Reading Mutations in a Minibinder for a BMC Domain Protein

The target is a BMC domain protein from Eubacteriales.

Target sequence: MREAIGAIELSSIARGIDVSDQMVKVTNAQLVKASTVCPGKYIVIIGGSTSDVETSMERGIQVAGEYYVDSLLIPNIHSQLIPAIGLTNPVEAIRAIGVMEFYSVASGIRAADIAAKAADITLMEVKIGYAIGGKGVVLLTGDVGAVKTAVAAATAETELLLSTTVIARPSEKIFQTLL

Starting binder sequence: QIPPADAAVIDEANLVLFREVEEGARRVGEGGSQAEYDAFVIRRHAELHRALKAFAKTGDTSEFREFIAQ

A model of the two together, with the target as the first chain:
């Protein structure tokens, strides 16, 4: 099944809740995340078929009205992406860790998708609403060569990169803090 | 990767908005207009987002600096 992900950023929490409700009522799209991301800002993320996501996004943008800030739609996403936003991807062994930090949620989501497609890695987490301004942070793990390949591919094609880190042999103490 | 000097400007712009949102919320709690606060927050979020988009396209922090100066 080919899936897409859609997201809308709004400058109203109350309107964002209404937008979330309207978006999931008009199609079979799943609600992946609907939450505040900083004072006065809200994000709604949906997943599903490309046609369902497109239809829900059109409705959501209409309902958002003057509170609309930005939107994102990515078709043909990697199967790990939606679970990484929901913190449900299993991680079984300590391996290399890649971290990418972006000044936008949209960049974080795009980078995570590209990274997962580029190499045999596990997306540990896509952090959304991290820190002031609604940053995107991507954590991933795998063999060190795969991690380096994934980070290089993602950062070459994604805007607004603040920083990256690759830890080839993370300490067990640090690894446990990231689960 | 964003140069450290540019990142500092972006961080400052985000902090300005955070402080404005906190100050406005306090004023509403002290009897200020909710409607005026909402309109202000909507406008400032839009301005900051446009500055971010402009920077992504050009690498130029001028719109962030204008945002900070207000």
């Amino acid at each position: 099944m080919r899936e897409a992900i859609g997201a809308i950023e709004l400058s109203s929490i109350a309107r964002g809740i209404d937008v979330s409700d309207q978006m999931v009522k008009v199609t079979n799209a799943q609600l992946v995340k609907a939450s505040t991301v900083c004072p006065g800002k809200y994000i709604v993320i949906i997943g599903g078929s490309t046609s369902d996501v497109e239809t829900s996004m059109e409705r959501g943008i209409q309902v958002a009205g003057e509170y609309y800030v930005d939107s994102l739609l990515i078709p043909n996403i990697h199967s790990q992406l939606i679970p990484a936003i929901g913190l449900t991807n299993p991680v079984e062994a300590i391996r290399a860790i890649g971290v990418m930090e972006f000044y936008s949620v949209a960049s974080g989501i795009r980078a995570a998708d590209i990274a997962a497609k580029a190499a045999d890695i596990t997306l540990m987490e896509v952090k959304i609403g991290y820190a002031i301004g609604g940053k995107g942070v991507v954590l991933l793990t795998g063999d060190v060569g795969a991690v380096k390949t994934a980070v290089a591919a993602a950062t070459a094609e994604t805007e607004l990169l603040l920083s990256t880190t690759v830890i080839a042999r993370p300490s067990e103490k640090i690894f446990q803090t990231l689960l | 990767q964003i140069p450290p000097a540019d990142a500092a400007v972006i961080d400052e712009a985000n902090l300005v908005l955070f402080r404005e949102v906190e100050e406005g919320a306090r004023r509403v709690g002290e009897g200020g207009s909710q409607a005026e606060y909402d309109a202000f927050v909507i406008r400032r979020h839009a301005e900051l987002h446009r500055a971010l988009k402009a920077f992504a396209k050009t690498g130029d922090t001028s719109e962030f600096r204008e945002f900070i100066a207000q």

Every structure here is computed, and whether a mutation raises, lowers or preserves binding is likewise predicted rather than measured.

Problem: Does the binder's Phe55Trp variant hold on to the target more tightly in the model?

Solution: Seemingly not; its predicted grip loosens. Phe55, in the binder's second helix, rests against target Leu160. The variant has no reliable pose, so we can only infer that the larger indole ring fits poorly there. The starting design remains the running best.

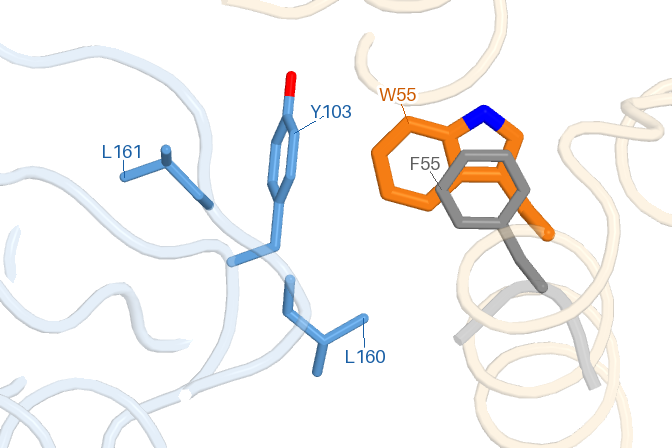
Phe55Trp beside target Tyr103, Leu160 and Leu161, with the old side chain gray, the new one orange and target residues blue. The close-ups each come from a single predicted structure, whose polar contacts are dashed; the discussion ignores those that don't recur across predictions.

Problem: What does Gly24Gln do to predicted binding?

Solution: It strengthens it, and the variant becomes the running best. Neither residue at this first-helix position keeps steady contact with the target. Elsewhere, though, binder Asp38 now touches and hydrogen-bonds to target Tyr67, and binder His45 hydrogen-bonds to the backbone of target Pro39. Glutamine favors a helix more than flexible glycine does, so a steadier fold may be the reason.

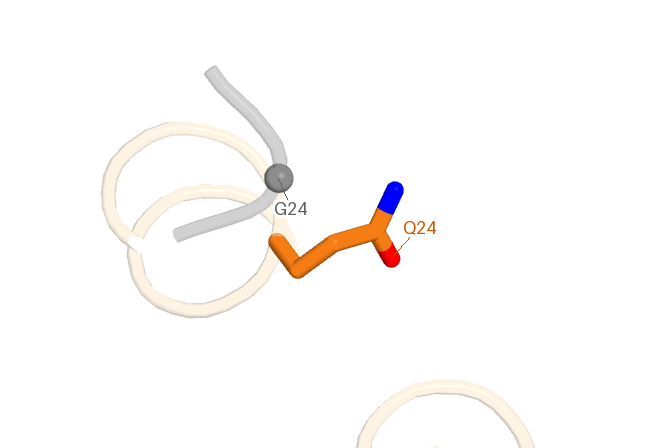
Gly24Gln, with no target residue near enough to draw.

Problem: Is the His49Asn/Leu52Phe variant a poorer predicted binder than the running best?

Solution: No, it is predicted to be better, and both second-helix mutations carry forward. Asn49 stays against target Val69 and Asp70 but lacks the histidine's hydrogen bond to Asp70. Phe52 keeps the leucine's contact with target Leu160 and also reaches Tyr103, while binder His45 gains a hydrogen bond to target Ser11. An aromatic ring plausibly covers this hydrophobic patch more fully, but we cannot credit either mutation alone.

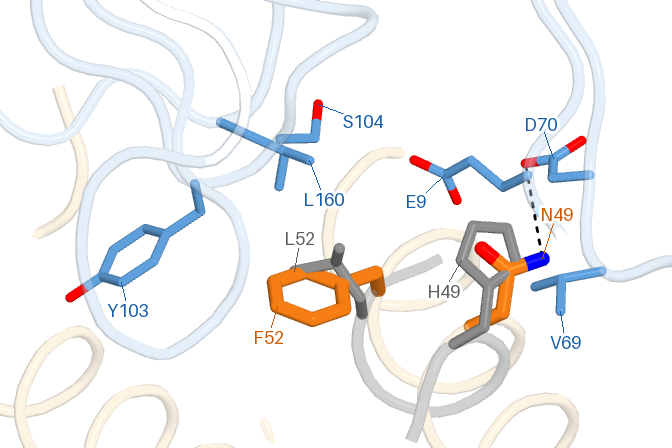
His49Asn/Leu52Phe among target Glu9, Val69, Asp70, Tyr103, Ser104 and Leu160.

Problem: True or false: the Glu47Gln variant is predicted to bind less tightly than the running best.

Solution: False; predicted binding is roughly equal. This second-helix position makes no lasting target contact with either side chain, so removing its negative charge appears to matter little. The running best keeps Glu47.

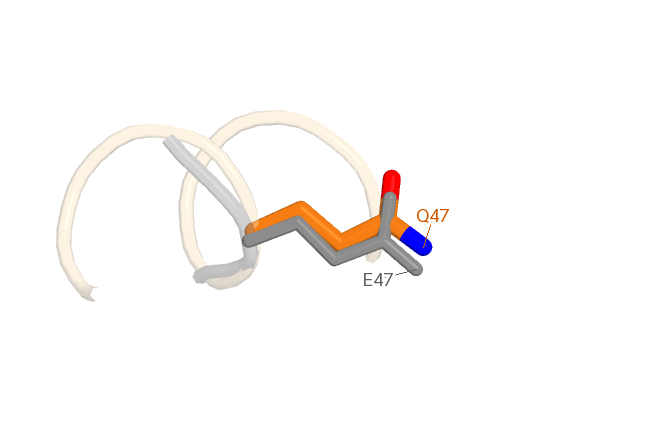
Glu47Gln, with no target residue within drawing range.

Problem: Is the Asp38Ser/Phe55Glu variant expected to hold the target more tightly?

Solution: Seemingly not; its predicted grip loosens greatly, and we discard it. In the running best, binder Asp38 hydrogen-bonds to target Tyr67 and binder Phe55 lies against target Leu160. Serine may be too short for that bond, and glutamate would bring charge to a greasy surface. With no dependable pose and both changes made together, the cause stays uncertain.

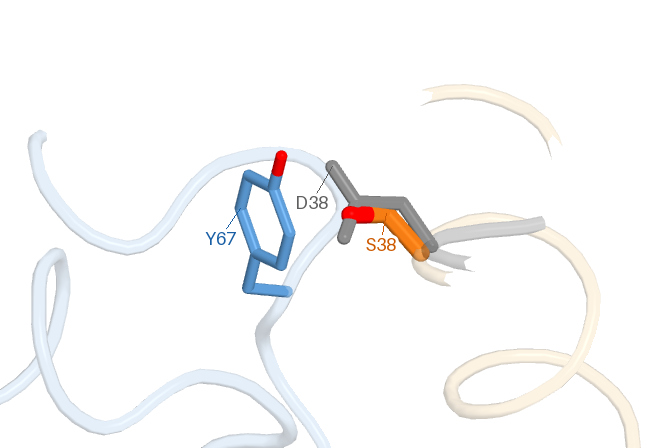
Asp38Ser near target Tyr67, with the variant laid onto the earlier design's pose.

Problem: What does Tyr37Gln/Ile42Phe do to modelled binding?

Solution: It weakens it sharply, so neither second-helix mutation is kept. Tyr37 only grazes target Gly40, and Gln37 has no steady partner. Ile42 touches target Glu66 and Tyr67, whereas Phe42 retains just Tyr67. Despite new contacts elsewhere, binder His45 loses its hydrogen bond to target Ser11 and its contact with Gly40. The helix may sit differently, though this pair cannot tell us which mutation is responsible.

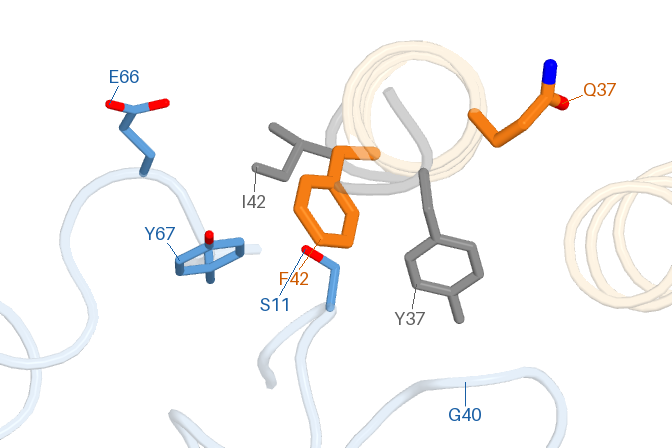
Tyr37Gln/Ile42Phe with target Ser11, Gly40, Glu66 and Tyr67.

Problem: Is the His45Lys variant a poorer binder than the running best in the model?

Solution: Yes, it is predicted to be far poorer, and His45 stays. From the second helix, this histidine nestles against target Ser11, Gly40 and Lys41, hydrogen-bonding to Ser11 and the Pro39 backbone. The variant cannot be placed with confidence. Lysine presumably cannot reproduce the ring's shape and bonding geometry, and it would put a positive charge beside target Lys41.

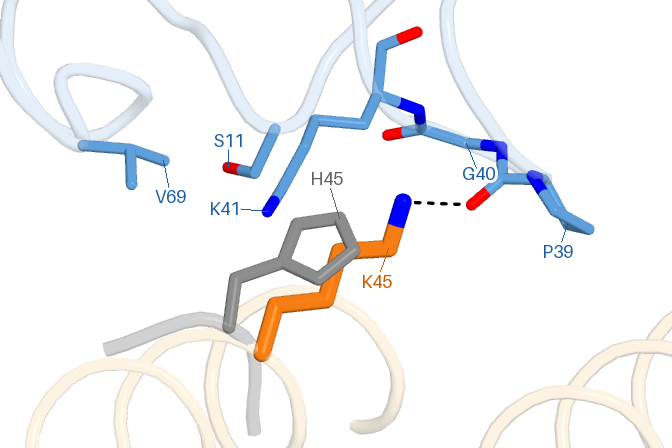
His45Lys amid target Ser11, Pro39, Gly40, Lys41 and Val69.

Problem: True or false: the Leu15Met variant binds less tightly than the running best, as computed.

Solution: False; computed binding is about the same. Leu15, in the first helix, just brushes target Ile132, and the longer methionine makes fuller contact. Meanwhile binder His45 loses its hydrogen bond to the target Pro39 backbone, so gain and loss may cancel. The running best is unchanged.

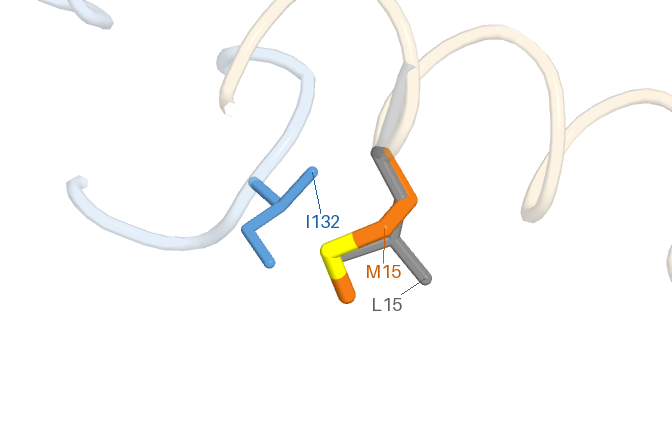
Leu15Met next to target Ile132.

Problem: Does the Ala56Arg variant hold on more tightly in the prediction?

Solution: Seemingly not; its predicted grip is much looser, and Ala56 stays. This small second-helix residue touches target Glu159. Arginine adds a salt bridge to Glu159 and reaches Leu160, but binder His45 loses its hold on target Ser11 and Gly40, and binder Asn14 leaves target Gly133. Accommodating the long side chain may shift the binder, costing more than an exposed salt bridge returns.

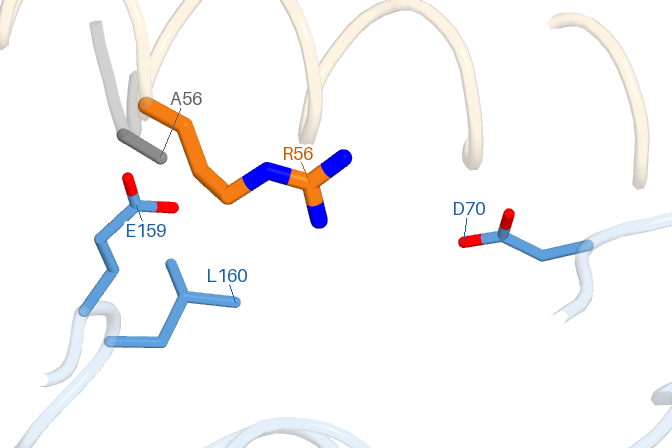
Ala56Arg near target Asp70, Glu159 and Leu160.

Problem: What is Ile2Leu predicted to do to binding?

Solution: It greatly weakens predicted binding and is dropped. Ile2, in the binder's opening loop, meets target Tyr103, Leu160 and Leu161 and pairs backbone to backbone with Leu161. Leu2 keeps Tyr103, but its other contacts and backbone bond move to Leu162. Binder Gln1 slides along too, and binder Ala7 leaves the side of target Tyr103. Isoleucine's branching near the backbone favors extended chains and may keep this segment in register.

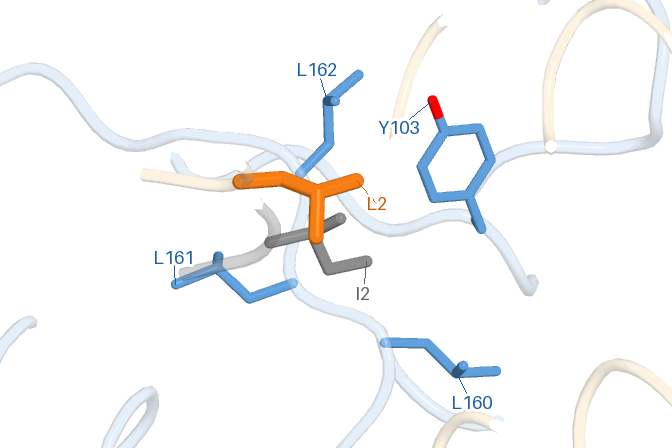
Ile2Leu with target Tyr103, Leu160, Leu161 and Leu162.

Problem: Is the Val21Leu/Tyr37Phe variant expected to be a poorer binder than the running best?

Solution: Yes, it is modelled as poorer, and we keep neither change. Leu21, in the first helix, touches target Pro39 as valine does, while Phe37 loses the tyrosine's light contact with target Gly40. The first helix gains contacts around target Cys38 and Pro39, but binder His45 gives up target Ser11 and Gly40, and binder Asp38 no longer leans on target Tyr67. That trade may explain the result, though either mutation could drive it.

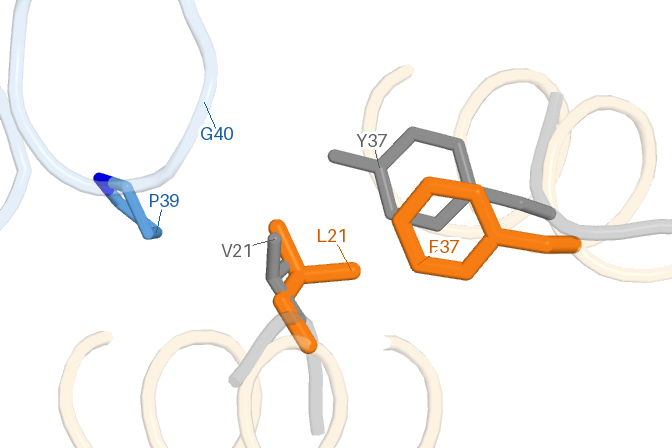
Val21Leu/Tyr37Phe beside target Pro39 and Gly40.

Problem: True or false: the Ala7Gly variant is modelled to bind less tightly than the running best.

Solution: True, it is predicted to bind far less tightly, so Ala7 remains. Both residues hydrogen-bond through the backbone to target Tyr103, but only alanine also presses against it. Losing that methyl group probably leaves a gap, and glycine may also loosen the start of the first helix.

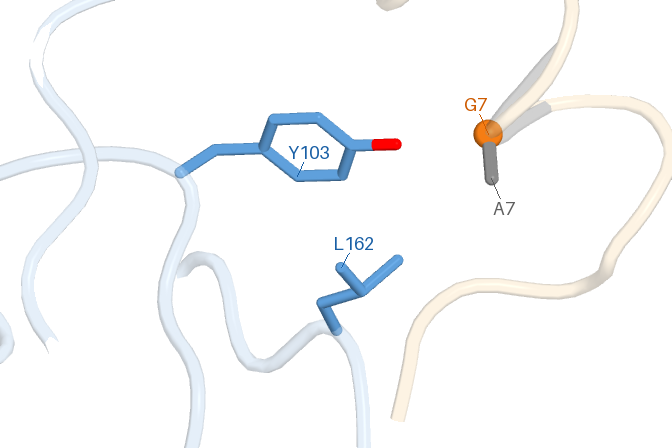
Ala7Gly near target Tyr103 and Leu162.

Problem: Does the variant with Ile42Phe alone hold the target more tightly in the model?

Solution: Seemingly not; its predicted grip loosens drastically, and it is set aside. Phenylalanine touches target Glu66 and Tyr67 just as isoleucine does, yet binder His45 again loses its hydrogen bond to target Ser11. The ring may be too bulky to let the helix settle. This mutation could by itself account for the drop with Tyr37Gln/Ile42Phe.

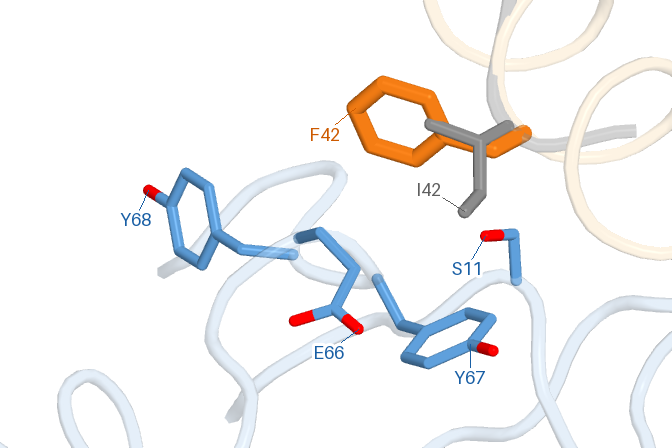
Ile42Phe with target Ser11, Glu66, Tyr67 and Tyr68.

Problem: What does Ile10Tyr/Leu15Met do to computed binding?

Solution: It weakens it severely, and the running best stands. In the first helix, Ile10 sits against target Tyr103 and Leu15 skims target Ile132; the variant gives no trustworthy pose to compare. Because Leu15Met alone is about neutral, suspicion falls on Ile10Tyr, whose larger, hydroxyl-tipped ring may not fit beside Tyr103.

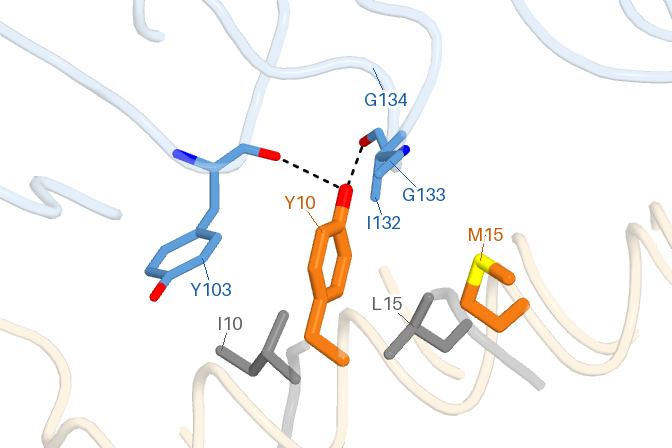
Ile10Tyr/Leu15Met near target Tyr103, Ile132, Gly133 and Gly134.

Problem: Is the Ile10Arg variant a poorer predicted binder than the running best?

Solution: Yes, a much poorer one in the model, so Ile10 stays. Its contact with target Tyr103 cannot be assessed in the variant, whose placement is again uncertain. Arginine is long and charged, and target Lys135 lies nearby. Taken with the tyrosine result, this suggests that the position needs a compact, nonpolar side chain.

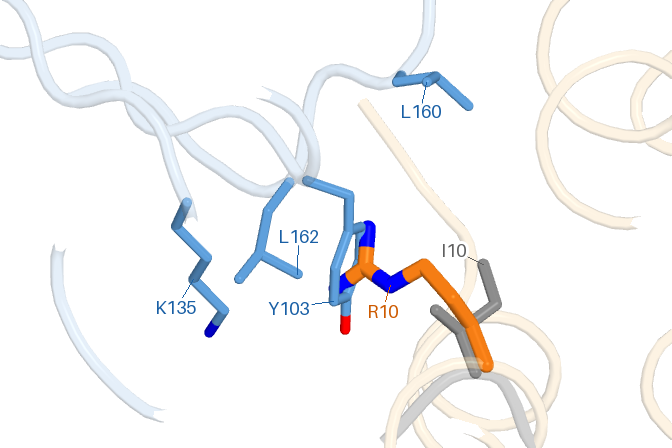
Ile10Arg laid onto the earlier design's pose, with target Tyr103, Lys135, Leu160 and Leu162.

Problem: True or false: the Leu48Gln variant is expected to bind less tightly than the running best.

Solution: False; it is predicted to bind more tightly and becomes the running best. Leu48, in the second helix, has no steady target contact, while Gln48 lightly touches target Lys41. Binder Leu17 also gains target Pro39, and binder Phe18 gains target Cys38. A polar amide may suit the lysine's surroundings better, though so faint a contact explains the gain only partly.

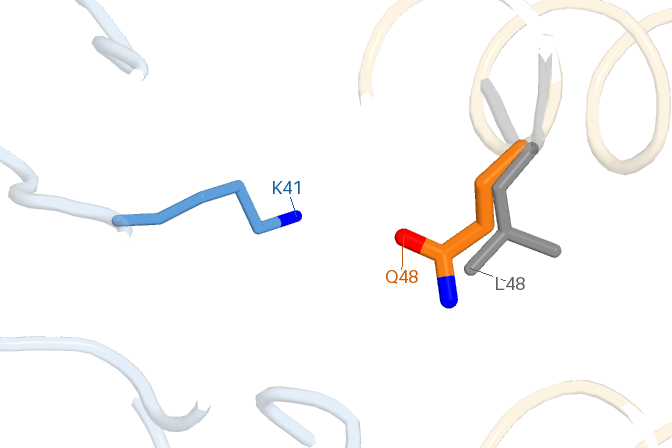
Leu48Gln beside target Lys41.

Problem: Is the His45Leu variant predicted to hold on more tightly?

Solution: Seemingly not; its modelled grip loosens a great deal, and the histidine is retained. Leucine touches target Ser11, Lys41 and Val69 but cannot form the side-chain hydrogen bonds to Ser11 and Pro39. The contacts just gained by binder Leu17 and Phe18 vanish too. With both lysine and leucine faring badly, this site seems to need histidine's combination of shape and polarity.

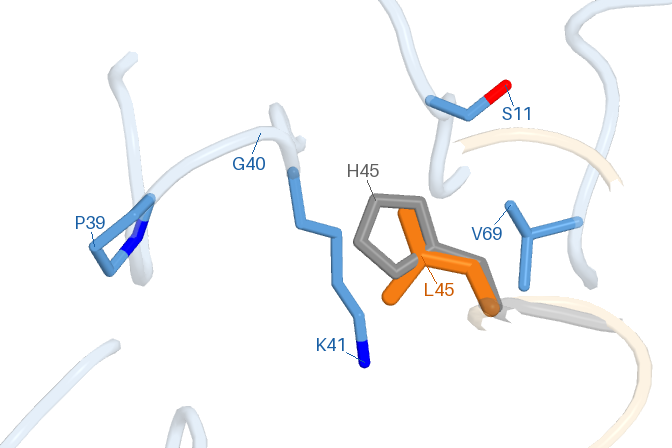
His45Leu amid target Ser11, Pro39, Gly40, Lys41 and Val69.

Problem: What does Val41Tyr/Ile42Phe do to predicted binding?

Solution: It weakens it markedly, and the pair is not adopted. In the running best, binder Val41 is just within reach of target Ser11, and Ile42 meets target Glu66 and Tyr67. The variant has no convincing pose. Neighboring aromatic rings may crowd this stretch of the second helix, but Ile42Phe already fares badly alone, so we cannot judge Val41Tyr separately.

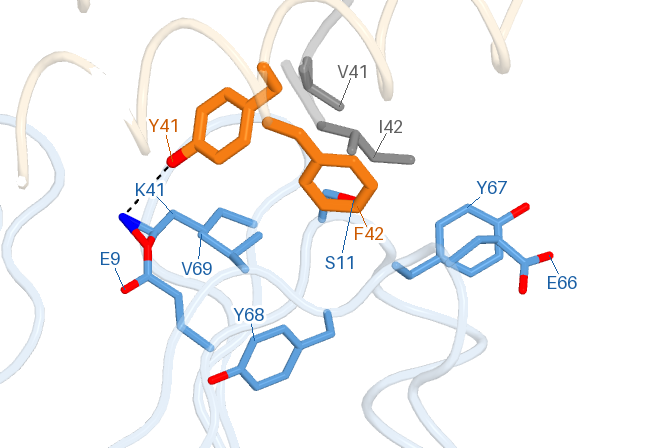
Val41Tyr/Ile42Phe among target Glu9, Ser11, Lys41, Glu66, Tyr67, Tyr68 and Val69.

The overall best design carries Gly24Gln/Leu48Gln/His49Asn/Leu52Phe. It is predicted to bind far better than the starting design, with a confidently modelled interface.

Final binder sequence: QIPPADAAVIDEANLVLFREVEEQARRVGEGGSQAEYDAFVIRRHAEQNRAFKAFAKTGDTSEFREFIAQ

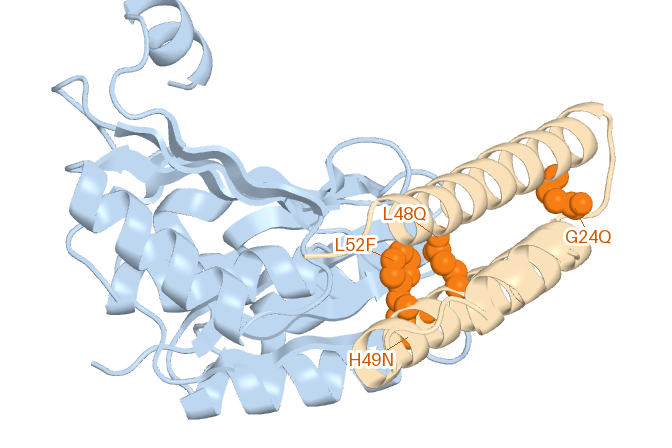
The final complex, with the target pale blue, the binder pale orange and side chains that differ from the start as orange spheres.

So what does this target want? Around its Tyr103, Leu160 and Leu161, the predictions favor closely fitted hydrophobic side chains on the binder: isoleucine at 2 and 10, alanine at 7, and phenylalanine at 55 and 52, the latter tested only alongside Asn49. Around target Ser11 and Pro39 through Lys41, they favor a hydrogen-bonding His45, with Ile42 against target Glu66 and Tyr67. They also favor a small residue at binder position 56, polar glutamine at 48 and helix-friendly glutamine at 24.

Other contacts support the modelled interface without being tested singly: binder Asp11 and Asp38 hydrogen-bond to target Tyr103 and Tyr67 respectively, binder Lys53 forms a salt bridge with target Asp70, and binder Leu17, Phe18 and Val21 cover target Pro39.

The predictions argue against extra bulk at binder positions 10, 42, 55 and 56, glycine at 7, leucine at 2, and lysine or leucine at 45. They favor keeping the existing fit over adding a contact that disturbs it.